# Mutating a minibinder against a sponge TRAF-type protein

The target was a TRAF-type domain-containing protein from Oopsacas minuta, possibly just one domain of it.

Target sequence: MAEKITDSEGGEDLVYIKTEDGSYRGWRVDLLVENLSSKMELKLLLCSSCKGMLRDACFYQEEFMCGVCIPEGVAWQPVKMNREIVSDKMISCPLKKRGCEWSDTVSTVIHHLEECEFFPVQCPLGCVCLEGERKGKVLKLEKRRIPEHQRDSCPLRELVYYI

Starting minibinder: DEEEFREYERMFIRQYVEAEKQSDEHHSELLRVIRLYLKLTSGDGGVSADNLKAFIDLLQFFLRDAAAEEV

The two are predicted to dock like this:
Amino acid sequence: MAEKITDSEGGEDLVYIKTEDGSYRGWRVDLLVENLSSKMELKLLLCSSCKGMLRDACFYQEEFMCGVCIPEGVAWQPVKMNREIVSDKMISCPLKKRGCEWSDTVSTVIHHLEECEFFPVQCPLGCVCLEGERKGKVLKLEKRRIPEHQRDSCPLRELVYYI
Amino acid sequence: DEEEFREYERMFIRQYVEAEKQSDEHHSELLRVIRLYLKLTSGDGGVSADNLKAFIDLLQFFLRDAAAEEV
Repeated sequence: MAEKITDSEGGEDLVYIKTEDGSYRGWRVDLLVENLSSKMELKLLLCSSCKGMLRDACFYQEEFMCGVCIPEGVAWQPVKMNREIVSDKMISCPLKKRGCEWSDTVSTVIHHLEECEFFPVQCPLGCVCLEGERKGKVLKLEKRRIPEHQRDSCPLRELVYYI
Repeated sequence: DEEEFREYERMFIRQYVEAEKQSDEHHSELLRVIRLYLKLTSGDGGVSADNLKAFIDLLQFFLRDAAAEEV
């Protein structure tokens, strides 16, 4: 399977479940360092709607649900204990397959992605792909490869000396 | 049996949510109890009806104590 380049600047498609309408819902459970194992843990920490791990946990109609999964205009109750339990769960970086070895709590993963060396970012000079299916589209590289790209392969690398 | 377990599960969930609603002062204590329960039951065995019943009793005792302190 071809490696997917995120379309999101913040990496939301890397950590949340995406529904058919394009909205992001609960946390991806496959990122967990330790899987949810007990029947009660699954009952308390999974959203009954999207089946992801609870994001902004609420209690609605006798079920735990992500805040984003609650219909508009209905009464619901936040569940602070579930929010804290989820917030402290250990997860791996969604870019682990690219080589990222980061692991920390759910509460820190978005901040990590802002600094992750494996996160695809645009070439600072705005160069485009020269070949392949993405020809003509803005080139995105893992952050760690940008210095080498700008030194060795960027078609616009000579512009740095004139600007 | 399965029906008995499901009845205790519903009771546990309702007591759990009620404890969350009624006790901002005891939030940290409730959280520690729930985390300990989840850790003790996360291994090989899962949650038994007896364990769930014991935790319902603990939550009910805690709610009675929290209500008494508000008076």

All structures and binding outcomes here were computed, with no experimental measurements behind them.

## Tyrosine 37 to phenylalanine

Tyr37, on the binder's second helix, rested against target Met40. With phenylalanine there, the candidate was predicted to bind better and became the baseline. The ring still touched Met40, so shedding the hydroxyl probably just suited a greasy neighbor.

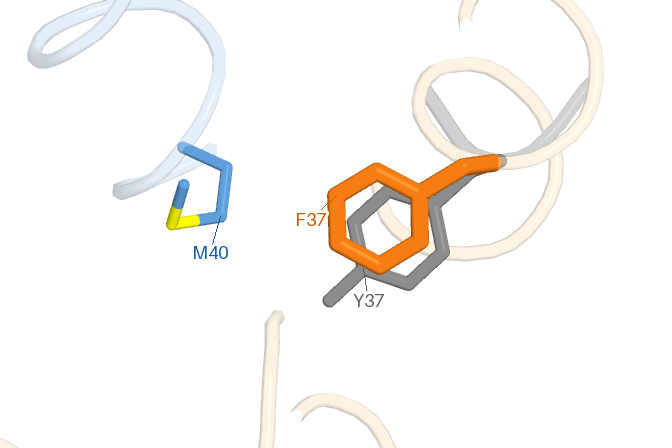
Tyrosine 37 to phenylalanine beside target Met40, with the old side chain gray, the new one orange and target residues blue. In every panel, a dashed line is a polar contact in that particular model; the text follows the consensus of the predictions, so the two can differ.

## Valine 47 to lysine

The binder's loop residue Val47 also touched target Met40. Swapping in lysine left predicted binding about the same, so valine stayed. Lysine found no lasting partner while binder Glu9 picked up contact with Met40, suggesting that the loop's contribution was dispensable.

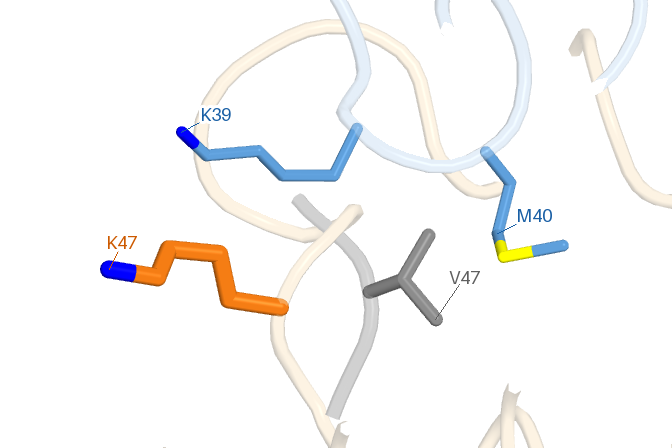
Valine 47 to lysine, with target Lys39 and Met40.

## Glutamate 20 to aspartate, lysine 21 to arginine, serine 42 to arginine

On the binder's first helix, Glu20 lay against target Val79, Lys80 and Met81, hydrogen-bonding to the backbone of the latter two, and Lys21 touched target Gln77. Ser42, on the second helix, only grazed target Ser37 and Ser38.

This candidate was expected to be a much stronger binder, and all three mutations entered the baseline. Asp20 kept the old contacts and added a hydrogen bond from its own backbone to Lys80, while Arg21 stayed on Gln77. Arg42 formed salt bridges with target Glu34 and Glu41 and a hydrogen bond to the backbone of target Asn35, though it also neared the like charge of target Lys89. The gain could not be assigned to any one mutation.

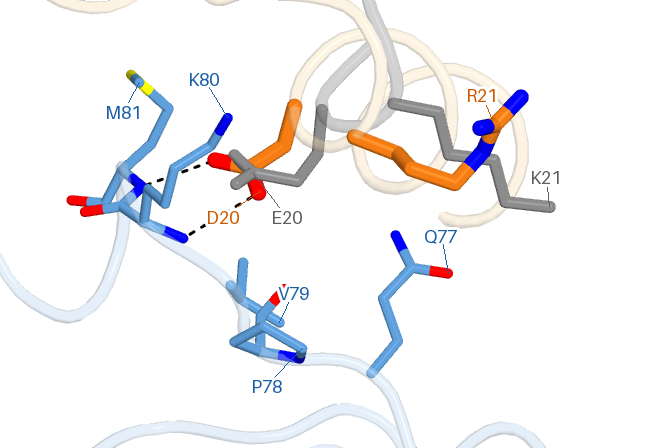
Glutamate 20 to aspartate and lysine 21 to arginine, with target residues Gln77 through Met81.

## Tyrosine 16 to methionine

Tyr16, on the binder's first helix, nestled among target Leu44, Phe64, Val79, Met81 and Asn82, hydrogen-bonding to the last. Methionine made no real difference to the prediction and was not kept. It lost Val79 and Asn82 but still reached Leu44, Phe64 and Met81, so flexible hydrophobic packing apparently sufficed.

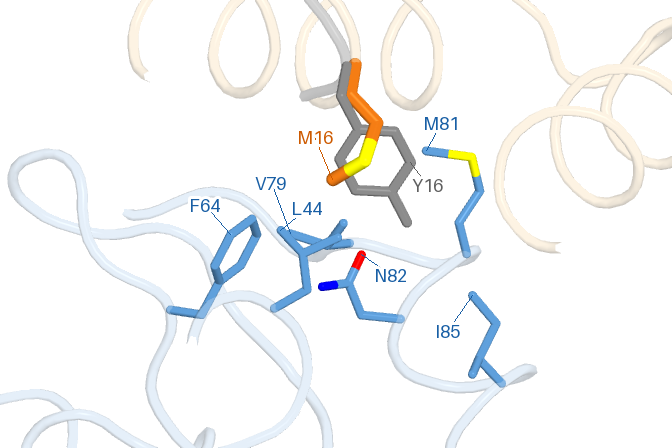
Tyrosine 16 to methionine among target Leu44, Phe64, Val79, Met81, Asn82 and Ile85.

## Alanine 66 to glycine

Ala66 sat in a binder loop with no stable target contact. The glycine candidate came out ahead in the prediction and became the baseline. Gly66 made no contact either, leaving no direct explanation. Elsewhere, binder His27 gained a hydrogen bond to target Glu84, and binder Phe37 reached target Leu44.

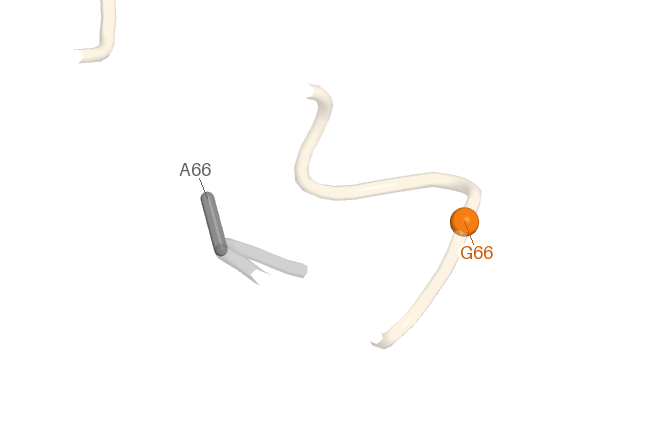
Alanine 66 to glycine, with the old binder laid onto the new pose and no target residue close enough to draw.

## Isoleucine 34 to tyrosine

Ile34, on the binder's second helix, leaned on target Ile85. Tyrosine made a poorer predicted binder and was dropped. Its ring additionally reached target Leu44, Met81 and Asn82, hydrogen-bonding to Asn82, while binder Leu38 lost target Glu41. The extra bulk may have crowded a patch that binder Tyr16 already used.

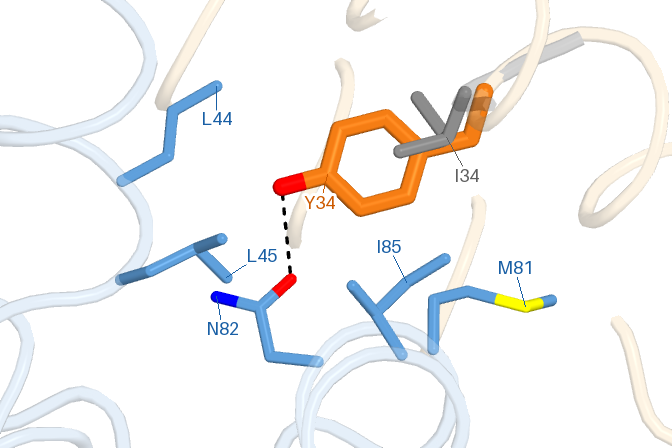
Isoleucine 34 to tyrosine, with target Leu44, Leu45, Met81, Asn82 and Ile85.

## Valine 17 to glycine, threonine 41 to valine, arginine 42 to proline

Binder Val17 covered target Phe59 and Phe64, its backbone hydrogen-bonding to target Gln77. Binder Thr41 touched target Met40 and hydrogen-bonded to target Ser38, while Arg42 held its salt bridges.

The candidate was predicted to bind far worse and was discarded. No reliable complex emerged. Glycine and proline both tend to destabilize helices, and valine lacks threonine's hydroxyl, so any of the mutations could have contributed.

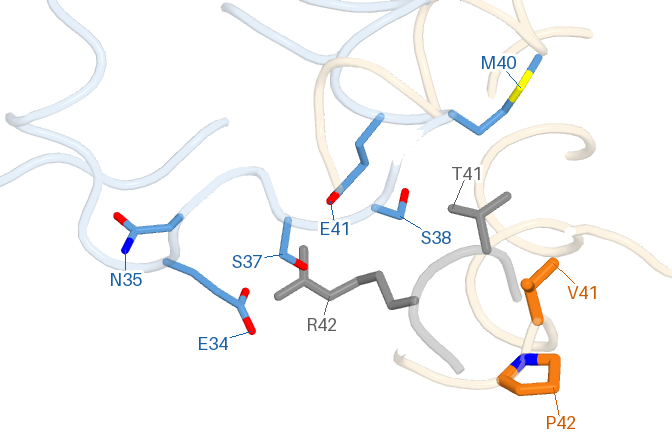
Arginine 42 to proline and threonine 41 to valine, laid onto the earlier pose near target Glu34, Ser38, Met40 and Glu41.

## Tyrosine 16 to methionine, with glycine 66 in place

In this baseline, binder Tyr16 touched target Phe64, Val79, Met81 and Asn82, still hydrogen-bonding to Asn82. Expected affinity was again essentially unchanged, and tyrosine remained. Methionine settled against target Leu44, Phe64 and Met81, further evidence that the hydrogen bond was optional.

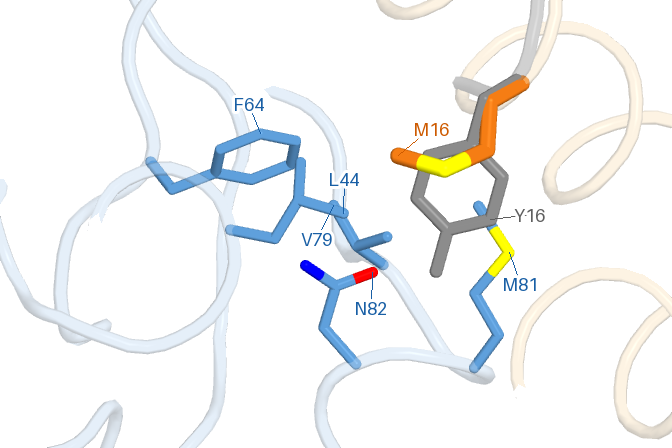
Tyrosine 16 to methionine, with target Leu44, Phe64, Val79, Met81 and Asn82.

## Tyrosine 16 to alanine, serine 23 to isoleucine, arginine 35 to asparagine

Along with Tyr16, this candidate replaced binder Ser23, which hydrogen-bonded to target Lys80, and binder Arg35, which formed a salt bridge with target Asp88. It came out behind in the prediction and was set aside. Ala16 touched only target Met81, Ile23 just brushed Lys80, and Asn35 merely grazed target Ile85. Lost packing, lost polar bonds or both could have been responsible.

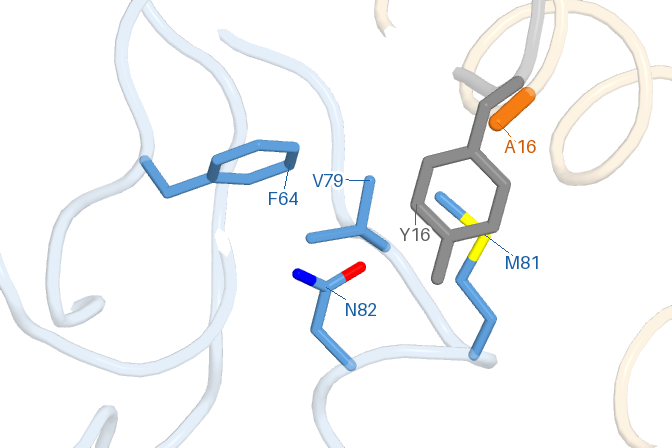
Tyrosine 16 to alanine, with target Phe64, Val79, Met81 and Asn82.

## Tyrosine 16 to alanine

Here only binder Tyr16 changed, removing the ring that lay between target Phe64 and Met81. Predicted binding held about level, and the baseline stood. Alanine retained only Met81, which binder Ile34 now also touched, perhaps compensating. This pointed to positions 23 and 35, or the combination, as the previous candidate's problem.

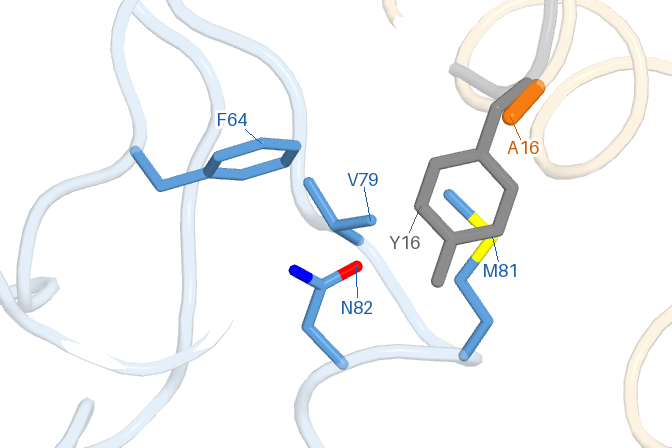
Tyrosine 16 to alanine as a single mutation, beside target Phe64, Val79, Met81 and Asn82.

## Leucine 30 to methionine

Leu30, on the binder's second helix, pressed against target Met81. Methionine was expected to reduce affinity and was not adopted. It scarcely reached Met81, and binder Tyr16, Ser23 and Phe37 each lost a contact. Branched leucine may have held this area together better than a flexible chain.

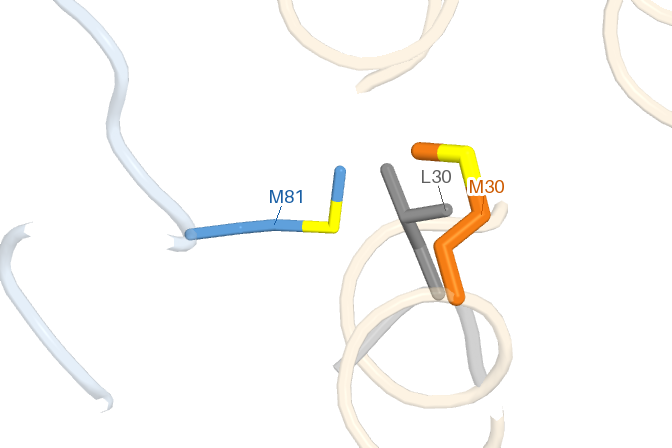
Leucine 30 to methionine beside target Met81.

## Isoleucine 13 to proline, tyrosine 16 to phenylalanine, arginine 21 to tyrosine

These mutations all fell on the binder's first helix, where Ile13 touched target Lys43, Phe59 and Phe64, Tyr16 bonded to target Asn82, and Arg21 met target Gln77. The result was a far poorer predicted binder, and it was rejected. The model could not place it confidently. A helix-breaking proline was the natural suspect, although it was never tested alone.

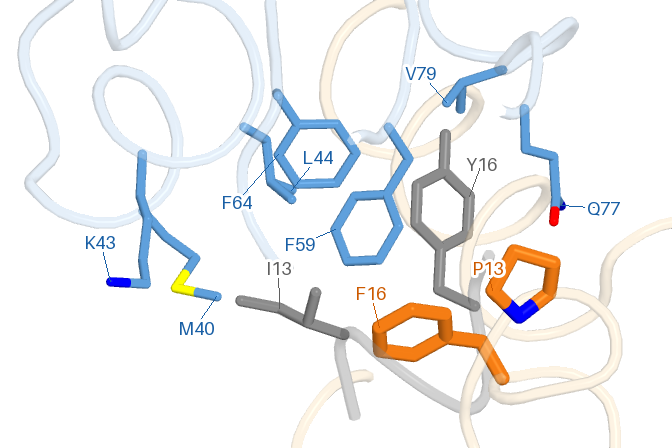
Tyrosine 16 to phenylalanine and isoleucine 13 to proline, laid onto the earlier pose near target Lys43, Phe59, Phe64 and Val79.

## Tyrosine 16 to tryptophan

Binder Tyr16, lying against target Phe64, Val79, Met81 and Asn82, next gave way to a larger ring. The candidate fell far behind in the prediction and went no further. Tryptophan still hydrogen-bonded to Asn82 but traded the other partners for target Leu44 and Ile85. It was probably too bulky to sit where tyrosine had.

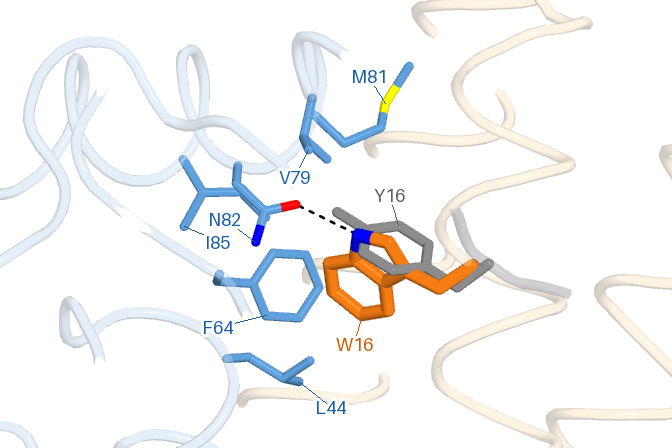
Tyrosine 16 to tryptophan, with target Leu44, Phe64, Val79, Met81, Asn82 and Ile85.

## Isoleucine 13 to valine

Binder Ile13 spanned target Lys43, Phe59 and Phe64. Shortening it to valine barely moved predicted affinity, so isoleucine stayed. Valine lost Lys43 but kept both aromatic rings, which were likely the more important partners.

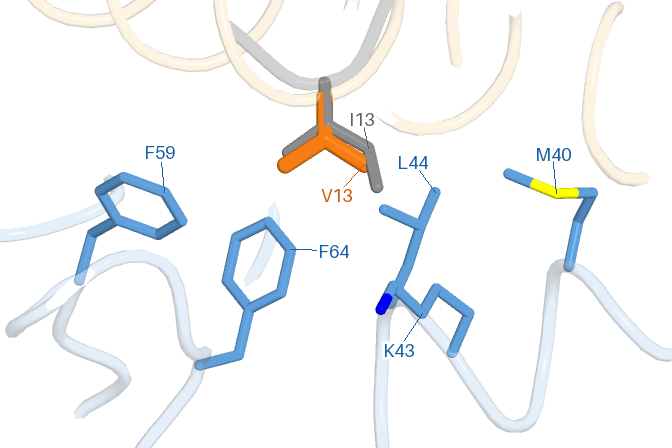
Isoleucine 13 to valine, with target Met40, Lys43, Leu44, Phe59 and Phe64.

## Tyrosine 16 to arginine

This mutation put a positive charge where binder Tyr16 met target Phe64, Val79, Met81 and Asn82. The candidate was expected to be a much weaker binder and was discarded. No dependable binding pose appeared, plausibly because burying a charge among mostly nonpolar residues is costly.

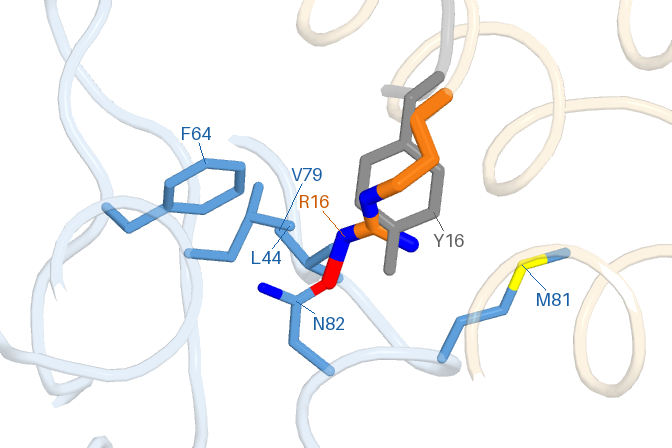
Tyrosine 16 to arginine, with target Leu44, Phe64, Val79, Met81 and Asn82.

## Arginine 35 to lysine

Arg35, on the binder's second helix, paired with target Asp88. Lysine came out level in the prediction, and the baseline was retained. It preserved the salt bridge and also touched target Ile85, suggesting that either positive side chain would serve.

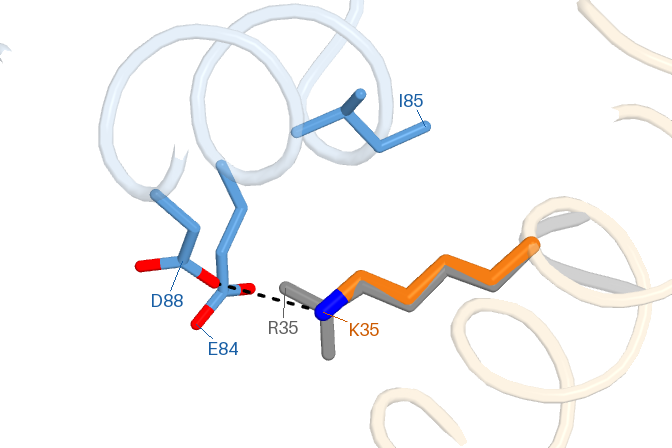
Arginine 35 to lysine, with target Glu84, Ile85 and Asp88.

## Arginine 42 to serine

Binder Arg42 engaged target Glu34, Glu41 and the Asn35 backbone. Restoring the original serine was predicted to leave binding about the same, and arginine was kept. Serine only skimmed target Ser38, while binder Leu38 and Val47 took up contact with target Met40. The salt bridges thus looked dispensable, hinting that the earlier large gain owed more to positions 20 and 21.

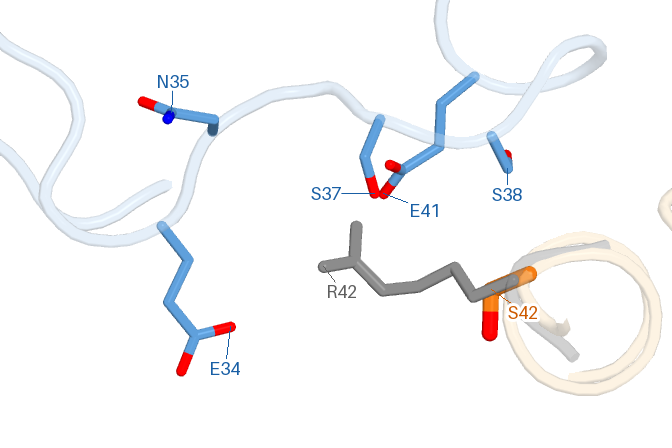
Arginine 42 to serine, with target Glu34, Asn35, Ser37, Ser38 and Glu41.

## Tyrosine 16 to methionine, histidine 27 to aspartate, leucine 31 to phenylalanine

Besides Tyr16, this candidate changed binder His27, which touched target Met81 and hydrogen-bonded to target Glu84, and binder Leu31, which lay on target Met81, Glu84 and Ile85.

It was predicted to bind worse and was dropped. Met16 sat as before, Asp27 made no lasting contact, and Phe31 shifted from Ile85 toward target Lys80. Since methionine alone had been neutral, repulsion between Asp27 and Glu84 or a poorly fitting Phe31 seemed likelier causes.

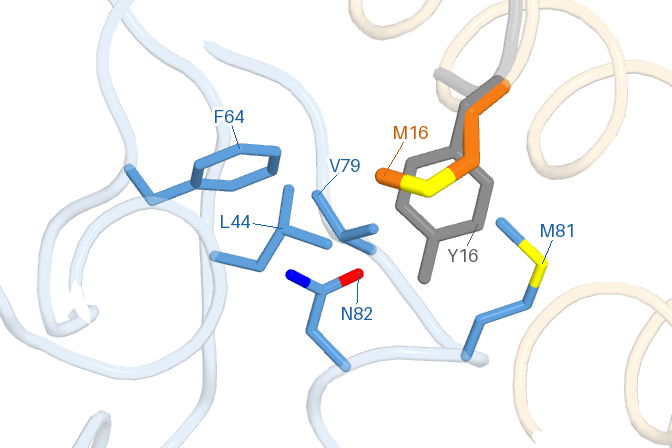
Tyrosine 16 to methionine in the triple mutant, with target Leu44, Phe64, Val79, Met81 and Asn82.

## Tyrosine 16 to asparagine

A small polar side chain replaced binder Tyr16 in its niche by target Phe64, Val79, Met81 and Asn82. This was expected to reduce affinity sharply, and the baseline stood. Asparagine held no stable target contact. Because the smaller alanine had been tolerated, polarity or asparagine's weak helix preference was a better explanation than size.

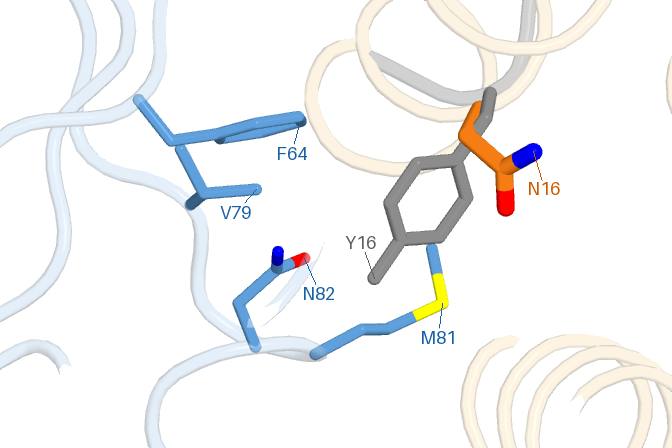
Tyrosine 16 to asparagine, with target Phe64, Val79, Met81 and Asn82.

## The best design

The best design carried tyrosine 37 to phenylalanine, glutamate 20 to aspartate, lysine 21 to arginine, serine 42 to arginine and alanine 66 to glycine. It was predicted to bind far better than the start, with a confidently modelled interface.

Final sequence: DEEEFREYERMFIRQYVEADRQSDEHHSELLRVIRLFLKLTRGDGGVSADNLKAFIDLLQFFLRDGAAEEV

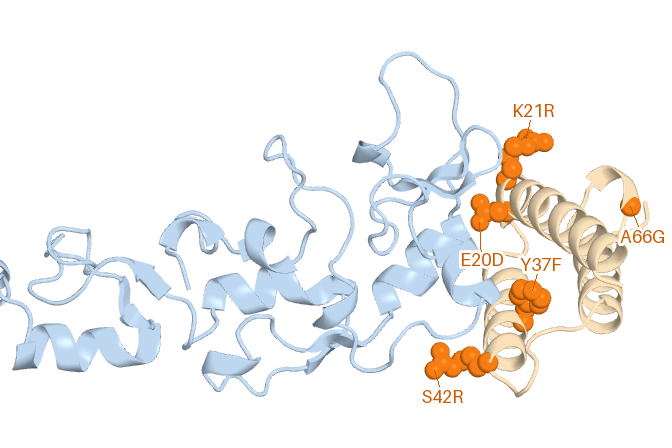
The final complex, with the target pale blue, the binder pale orange and side chains that differ from the start as orange spheres.

## What this target wants

The predictions favored two binder helices presenting well-fitted hydrophobic side chains. Isoleucine or valine at binder position 13, together with Val17, covered target Phe59 and Phe64. Binder Leu30, Leu31 and Ile34 met target Met81 and Ile85, while Phe37 and Leu38 met the patch around target Met40 and Leu44. Binder position 16 accepted tyrosine, methionine or alanine.

Around that core, the favored design placed Asp20 against the backbone of target Lys80 and Met81, Arg21 by target Gln77, Ser23 and Asp24 by target Lys80, and His27 by target Glu84. Arginine or lysine at binder position 35 suited target Asp88. Arg42's salt bridges appeared optional, and Gly66 helped the prediction for unclear reasons.

The predictions argued against tryptophan, arginine or asparagine at binder position 16, tyrosine at 34 and methionine at 30. They also disfavored proline or glycine within the contact helices and an acid facing target Glu84, though those were only tested alongside other mutations.